Substitutions in an antibody Fv modelled against a PvuIIC family transcriptional regulator

Target, a PvuIIC family transcriptional regulator from Bacillota: MNKVKEKRLEKNLTQLELANLVGVTPKYIGFIENGERNPSLQVAQKIASALGYGIDDIFLQAKCTKCT

Starting Fv: VH: QVQLVQSGAEVKKPGSSVKVSCKASGYTITDYLMHWVRQAPGQGLEWIGWIYAADGTTEYNEKFKGKATITADESTNTAYMELSSLRSEDTAVYYCARRSDSSALGYWGQGTLVTVSS VL: DIQMTQSPSTLSASVGDRVTITCRSSQSLLLGLGINLLEWYQQKPGKAPKLLIYKGSNLQSGVPARFSGSGSGTEFTLTISSLQPDDFATYYCFQYYSRTKTFGQGTKVEVK

Here is the predicted structure of the unmutated complex.
């Protein structure tokens, strides 16, 4: 579970705005947010940089508040 | 129609705690970040922190770490902020706020005055 | 933390005046493609703040056209082209570029 949506919403960006900053489609941002696609390392780094976070802050491990 | 309705004014003694509620209607609180902002009398606005109720993630202004605890209850569609070890400097109006399509803080609660006096 | 400094802190003006308020940030608020993570708010006593300008220069729906925002990066300006009686209020800039969000200290626009 990645934190792309959470961090995008923190900066109040639309999927289109984030997509344009990264150089991908808004639909692809949606797939990444929903966990339907895994971005390449290069795309993941661009997303993290655009959102002002390290790649591990967003992609390594989502915080789990309801795990065992 | 998005509405944020906060709990009523509180008068508290130093050293006690207070829990301010922010009941959301017109949307589900797990869909968006909920921010908390304060304003001491005659002073400017200060950002306290936010919660993403979907996973319980919080972020705090360093100034308020250890002072404020932000939580949410999905079942009642309500966010909370608890202030501990109250001091006279904690006297302020406390707001909850949610993003809109255009603004990071587009919808605001009406504010809750917390007065700390002996 | 990104420090936000507004000037002036207080401004005395008359109806019809052109009012200019500046906000300076200690770091750039520009993400790229003209996206500045800076908003302007109006607040009247006893009321929650109201959005005027988002992303540096975009006028919020329902806000009078006499309000405009300009600037990019580290310096931003809110302009009221012809001050109206309803415009006597306190104005705040707000950045949400960094993890810690910060407001400017505010600019009170009051009757001369």
């Amino acid at each position: 579970m990645n934190k792309v949506k959470e961090k995008r919403l923190e900066k109040n960006l639309t999927q289109l705005e984030l997509a344009n900053l990264v150089g991908v489609t808004p639909k692809y941002i949606g797939f990444i947010e929903n966990g339907e696609r895994n971005p390449s390392l290069q795309v993941a780094q661009k997303i993290a940089s655009a959102l002002g976070y390290g790649i591990d802050d967003i992609f390594l491990q989502a915080k789990c508040t309801k795990c065992t | 129609q998005v509405q944020l309705v906060q709990s009523g004014a509180e008068v508290k003694k130093p050293g006690s705690s207070v829990k301010v509620s922010c009941k959301a209607s017109g949307y589900t609180i797990t869909d968006y970040l909920m921010h908390w902002v304060r304003q001491a009398p005659g002073q400017g606005l200060e950002w306290i922190g936010w919660i993403y109720a979907a996973d319980g993630t919080t972020e705090y202004n360093e100034k308020f770490k250890g002072k404020a605890t932000i939580t949410a209850d999905e079942s009642t569609n309500t966010a909370y902020m608890e202030l501990s070890s109250l001091r006279s400097e904690d006297t302020a109006v406390y707001y909850c706020a949610r993003r809109s399509d255009s603004s990071a803080l587009g919808y605001w609660g009406q504010g809750t005055l917390v007065t700390v006096s002996s | 933390d990104i420090q936000m400094t507004q000037s002036p802190s207080t401004l005395s003006a008359s109806v019809g005046d052109r009012v200019t308020i500046t906000c300076r940030s200690s770091q750039s608020l520009l993400l790229g493609l003209g996206i500045n993570l800076l908003e302007w708010y109006q607040q009247k006593p006893g009321k929650a703040p109201k959005l005027l300008i988002y992303k540096g220069s975009n006028l919020q729906s329902g806000v009078p056209a006499r309000f405009s925002g300009s600037g990019s990066g580290t310096e931003f300006t809110l302009t009221i082209s012809s001050l109206q009686p309803d415009d006597f209020a306190t104005y705040y800039c707000f950045q949400y570029y960094s993890r810690t969000k910060t407001f400017g200290q505010g600019t009170k626009v009051e009757v001369k």

The site runs from the target's helical E6, L9, E10 and K11, through loop residues N12 and L13, to E17, N20 and L21, and also includes Y53 and D57. Binder residues are marked HC (heavy chain) or LC (light chain) and numbered sequentially along each chain; unmarked residues are the target's. All structures and binding outcomes are model predictions, with nothing measured experimentally. Each mutant is compared with the parent, the best design so far.

The first mutant combines HC D55->Q with HC A104->S, and predicted binding is improved. In CDR-H2, HC D55 sits near the like-charged E6, whereas neutral glutamine hydrogen bonds to the N2 backbone. HC 104 only grazes N12 before and after. Relief of repulsion is plausible, but neither substitution is isolated. Both are carried forward.

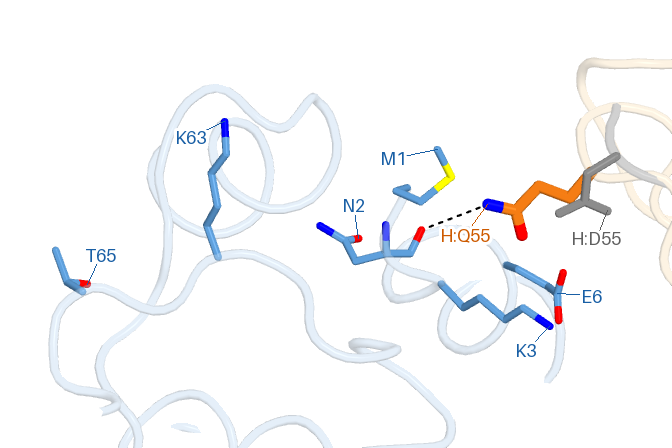
HC D55->Q near M1, N2, K3 and E6, with the old side chain gray, the new one orange and target residues blue. Dashes in these pictures mark polar contacts in a single prediction; the discussion ignores those that don't recur across predictions.

LC Y97->R leaves predicted binding essentially unchanged. This CDR-L3 position hydrogen bonds to K11 through its own backbone, which arginine does equally, probably explaining the tolerance. The parent is retained.

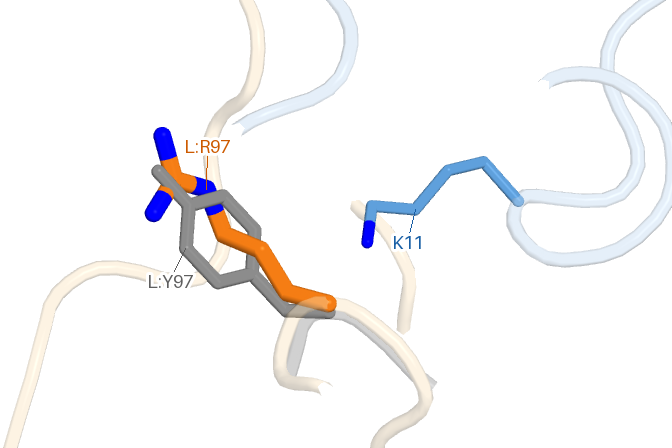
LC Y97->R beside K11.

With HC Y52->N, predicted binding is reduced. The CDR-H2 tyrosine lies against E6 and L9, while asparagine scarcely reaches E6. The hydrogen bonds from HC Q55 and HC T57 also disappear, suggesting that the ring helps seat the whole loop.

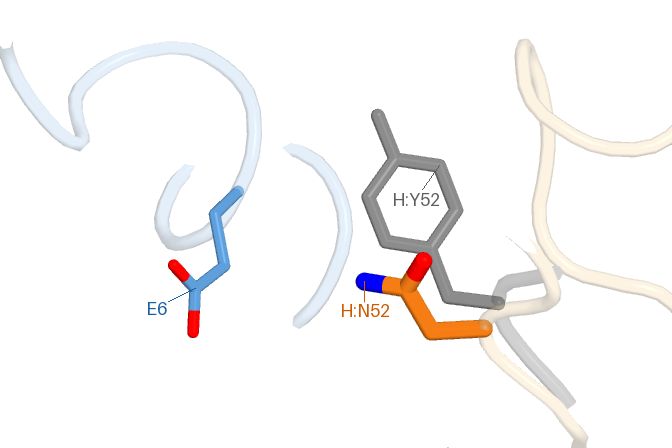
HC Y52->N beside E6, with the old binder laid onto the new pose.

HC T57->S improves predicted binding. Both hydroxyl side chains hydrogen bond to E6 from CDR-H2, so the contacts do not explain why removing a methyl group helps. This mutant becomes the parent.

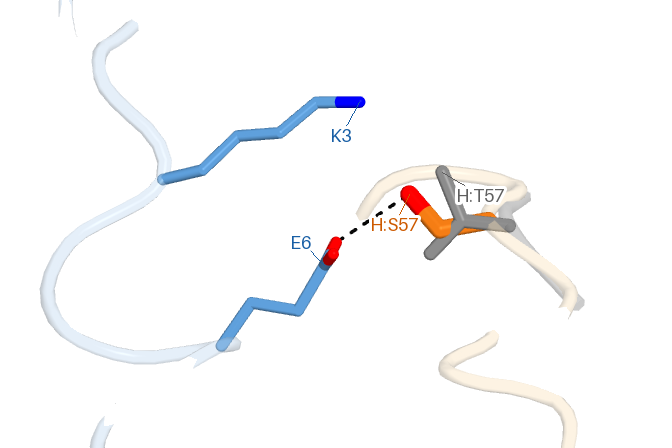
HC T57->S near K3 and E6.

For LC R99->M, predicted binding is reduced. The CDR-L3 arginine rests on Y53 and forms a salt bridge with D57. Methionine keeps the Y53 contact and gains a backbone hydrogen bond to E10, but this apparently cannot replace the charge pair.

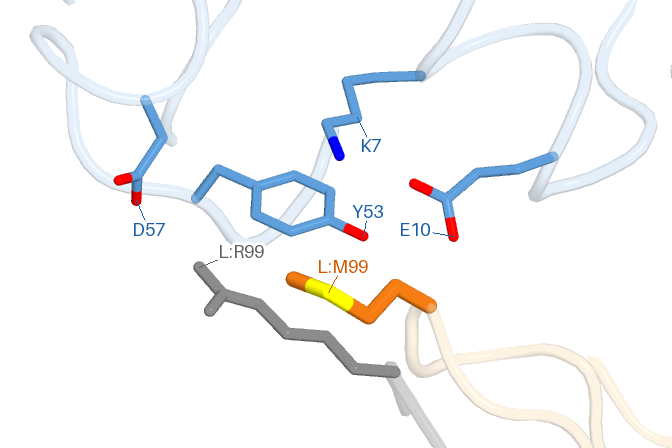
LC R99->M with K7, E10, Y53 and D57.

LC L31->F also reduces predicted binding. This CDR-L1 leucine contacts K11, L13 and L21, and phenylalanine extends further to A50 and L51. However, LC R99 loses Y53 and D57, and HC S103 loses its backbone bond to N12. The larger ring may shift the rest of the interface.

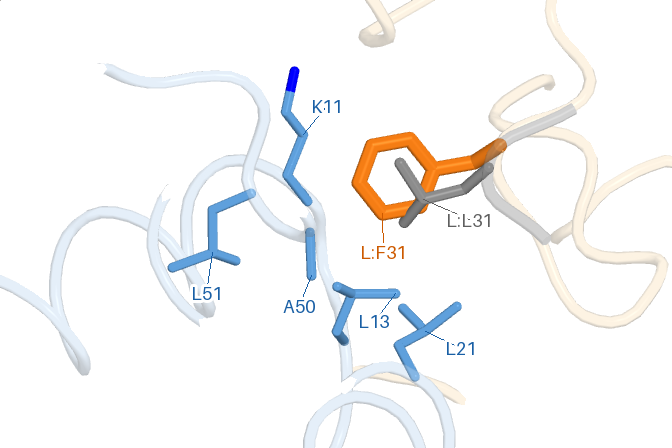
LC L31->F among K11, L13, L21, A50 and L51.

LC K55->W reduces predicted binding sharply. From CDR-L2, lysine forms a salt bridge with E17 and hydrogen bonds to the N12 backbone. Tryptophan merely lies against E17, and the backbone bonds from HC S102 and HC S103 to N12 vanish too. The position appears to need a flexible, positively charged donor.

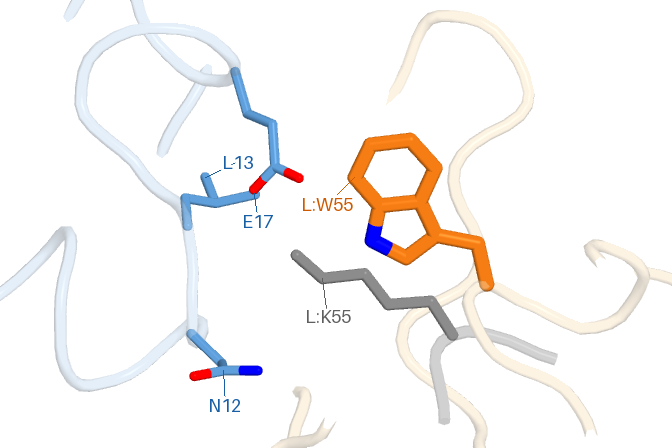
LC K55->W near N12, L13 and E17.

After LC L33->W, predicted binding is about the same. Tryptophan preserves this CDR-L1 leucine's contacts with N20 and L21 and adds a hydrogen bond to the N20 backbone. There seems to be room for bulk but little to gain, and the parent stands.

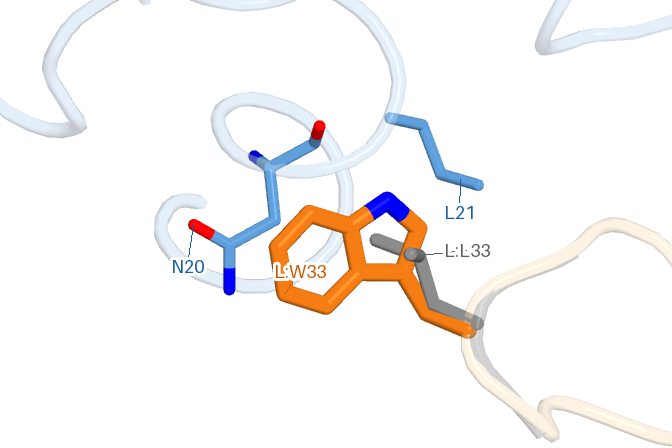
LC L33->W beside N20 and L21.

LC L31->D greatly reduces predicted binding. Aspartate forms a salt bridge with K11 but gives up L13 and L21, and the Fv adopts a different pose. Nonpolar contact with these leucines probably matters more here than pairing with the lysine.

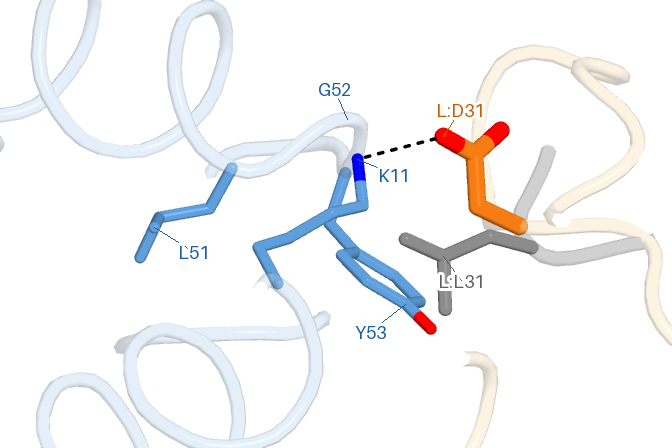
LC L31->D with K11, L51, G52 and Y53, the old binder laid onto the new pose.

With LC Y96->A, predicted binding is reduced. The CDR-L3 tyrosine lies against K11 and N12, whereas alanine reaches only N12. LC R99 also loses its D57 salt bridge and approaches the like-charged K7, so the ring may help position its loop.

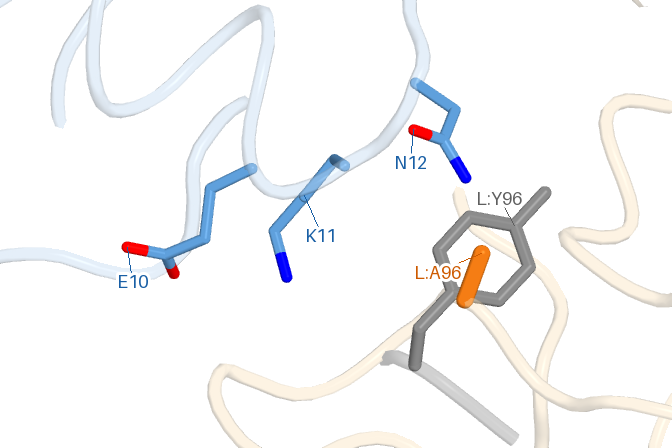
LC Y96->A near E10, K11 and N12.

HC R99->T yields improved predicted binding. The CDR-H3 arginine contacts L9 and hydrogen bonds to N12, while threonine hardly meets N12. HC S104 now hydrogen bonds to N12, and the backbone bonds from HC S102 and HC S103 are lost. The smaller residue may let the loop settle more comfortably, although the contacts leave the cause uncertain. This mutant is the new parent.

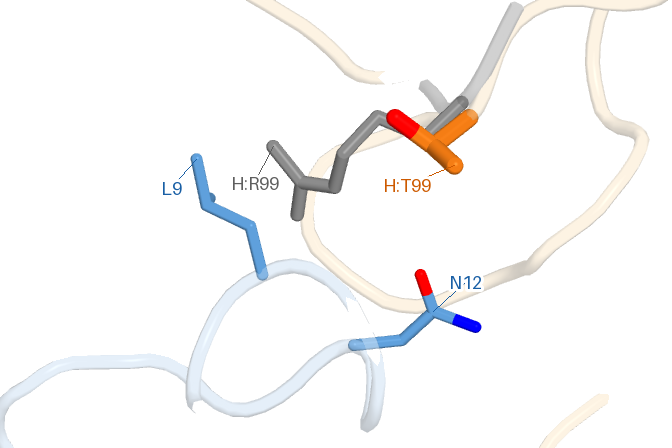
HC R99->T near L9 and N12.

LC L31->Y reduces predicted binding. Tyrosine keeps L13 and L21, adds K11, and hydrogen bonds to the backbones of A50 and L51. Meanwhile LC I35 loses L13 and LC L37 loses K11. As with phenylalanine, the ring seems to gain contacts at the expense of other binder residues.

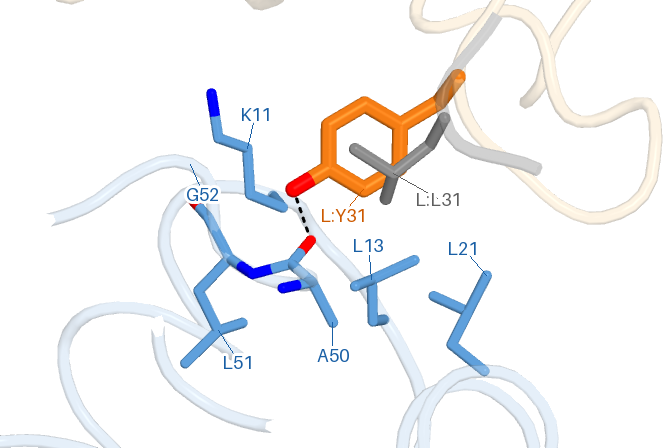
LC L31->Y among K11, L13, L21, A50, L51 and G52.

For LC Y96->R, predicted binding is strongly reduced. Arginine hydrogen bonds to the backbones of L9 and E10 and still meets N12, but loses the tyrosine's contact with K11. Alanine loses it as well, suggesting that an uncharged ring against this lysine is valuable.

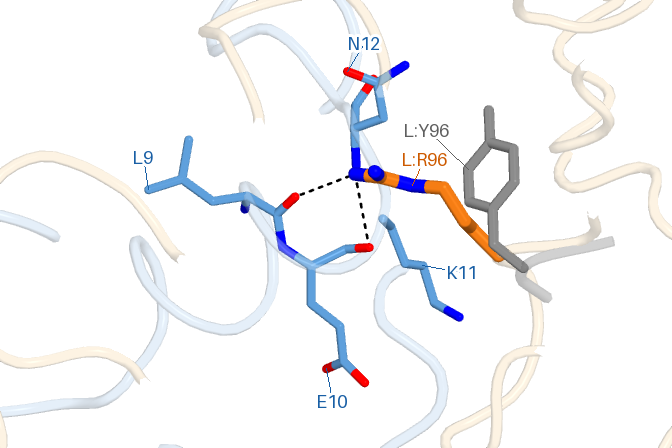
LC Y96->R with L9, E10, K11 and N12.

Pairing HC S103->H with LC S98->L reduces predicted binding. In CDR-H3, both serine and histidine only brush N12. In CDR-L3, the serine's marginal contact with E10 and K11 gives way to no consistent contact. These small differences neither explain the result nor show which substitution is responsible.

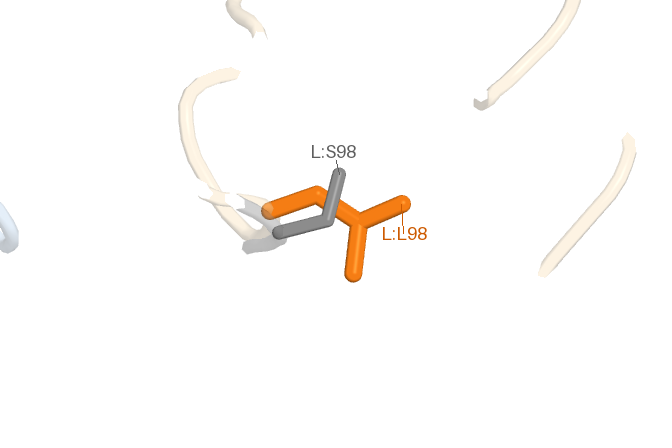
LC S98->L, with no target residue close enough to be drawn.

HC L33->Y together with HC S57->I gives much reduced predicted binding. In CDR-H1, tyrosine keeps the leucine's contacts with L9 and E10 and hydrogen bonds to the E6 backbone. Isoleucine touches E6 but cannot replace the serine's hydrogen bond. HC W50 loses E6 and E10, and HC S104 loses its N12 bond. Either crowding or the missing hydroxyl could contribute.

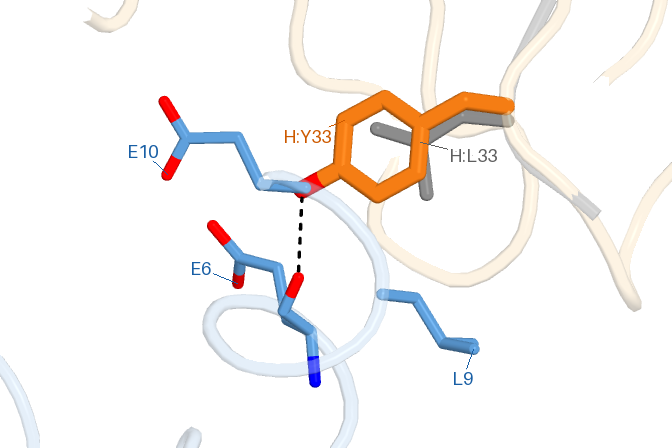
HC L33->Y near E6, L9 and E10.

HC L33->R reduces predicted binding markedly. Despite the nearby glutamates, arginine makes no salt bridge. It hydrogen bonds to the E6 backbone and keeps E10 but loses L9, while HC W50 loses E6 and HC Y52 loses L9. As in the tyrosine mutant, a larger side chain may displace the neighboring aromatics.

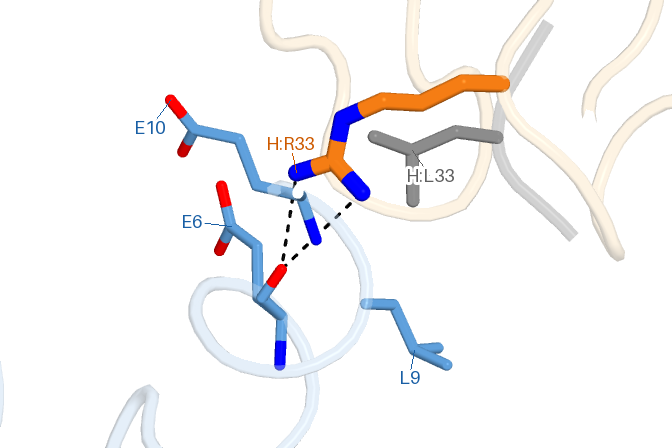
HC L33->R near E6, L9 and E10.

With LC L37->R, predicted binding is severely reduced. The CDR-L1 leucine lies against K11. Arginine keeps that contact and hydrogen bonds to the A50 backbone, but brings positive charge beside K11, which LC K101 now also approaches. Repulsion is the likely cost.

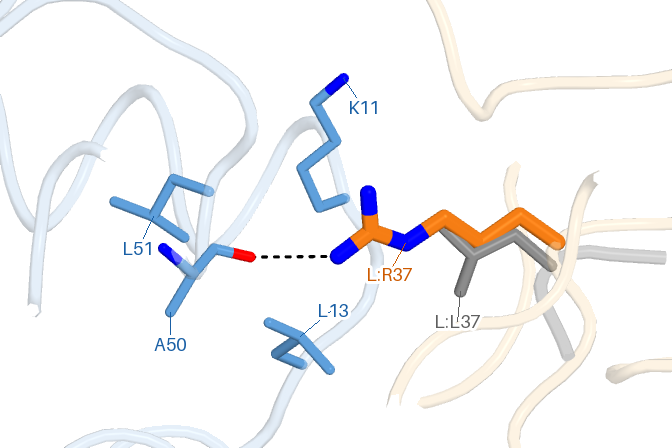
LC L37->R with K11, L13, A50 and L51.

The best design carries HC D55->Q, HC T57->S, HC R99->T and HC A104->S, with the light chain unaltered. Its predicted binding is greatly improved over the start, and its interface is modelled with confidence.

Final Fv: VH: QVQLVQSGAEVKKPGSSVKVSCKASGYTITDYLMHWVRQAPGQGLEWIGWIYAAQGSTEYNEKFKGKATITADESTNTAYMELSSLRSEDTAVYYCARTSDSSSLGYWGQGTLVTVSS VL: DIQMTQSPSTLSASVGDRVTITCRSSQSLLLGLGINLLEWYQQKPGKAPKLLIYKGSNLQSGVPARFSGSGSGTEFTLTISSLQPDDFATYYCFQYYSRTKTFGQGTKVEVK

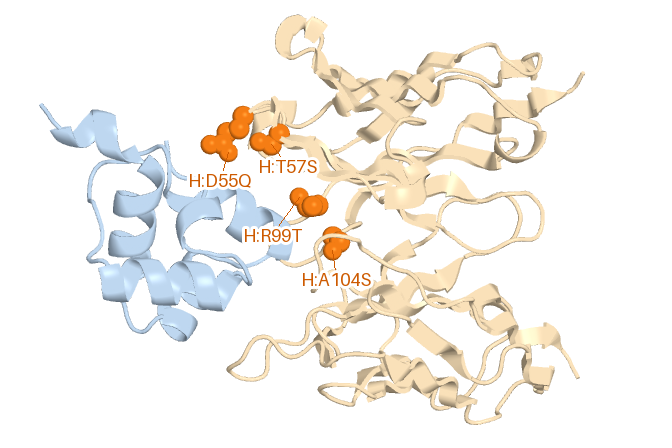
The final complex, with the target pale blue, the binder pale orange and side chains that differ from the start as orange spheres.

Against this target, the predictions favor positive charge where it meets a carboxylate: LC K55 at E17 and LC R99 at D57. LC K101 pairs similarly with E10, though it is untested. Around K11 they favor uncharged side chains, namely the ring of LC Y96 and the leucine at LC 37. L13 and L21 suit a medium-sized aliphatic residue at LC 31, supported by LC I35 and LC L33. The E6, L9 and E10 face suits HC L33 alongside the aromatic HC W50 and HC Y52, with serine at HC 57 bonding to E6. Near N12, threonine is preferred to arginine at HC 99, with HC S104 supplying a hydrogen bond. Neutral HC Q55 may also help, although it is never tested alone.

The predictions disfavor arginine at LC 37, LC 96 and HC 33, rings or an acid at LC 31, shrinking HC Y52 or LC Y96, and giving up the salt bridges to E17 or D57. LC 33 tolerates tryptophan and LC 97 tolerates arginine, without clear benefit. Extra contacts from a larger side chain are a poor guide here, because they often come with losses elsewhere in the interface.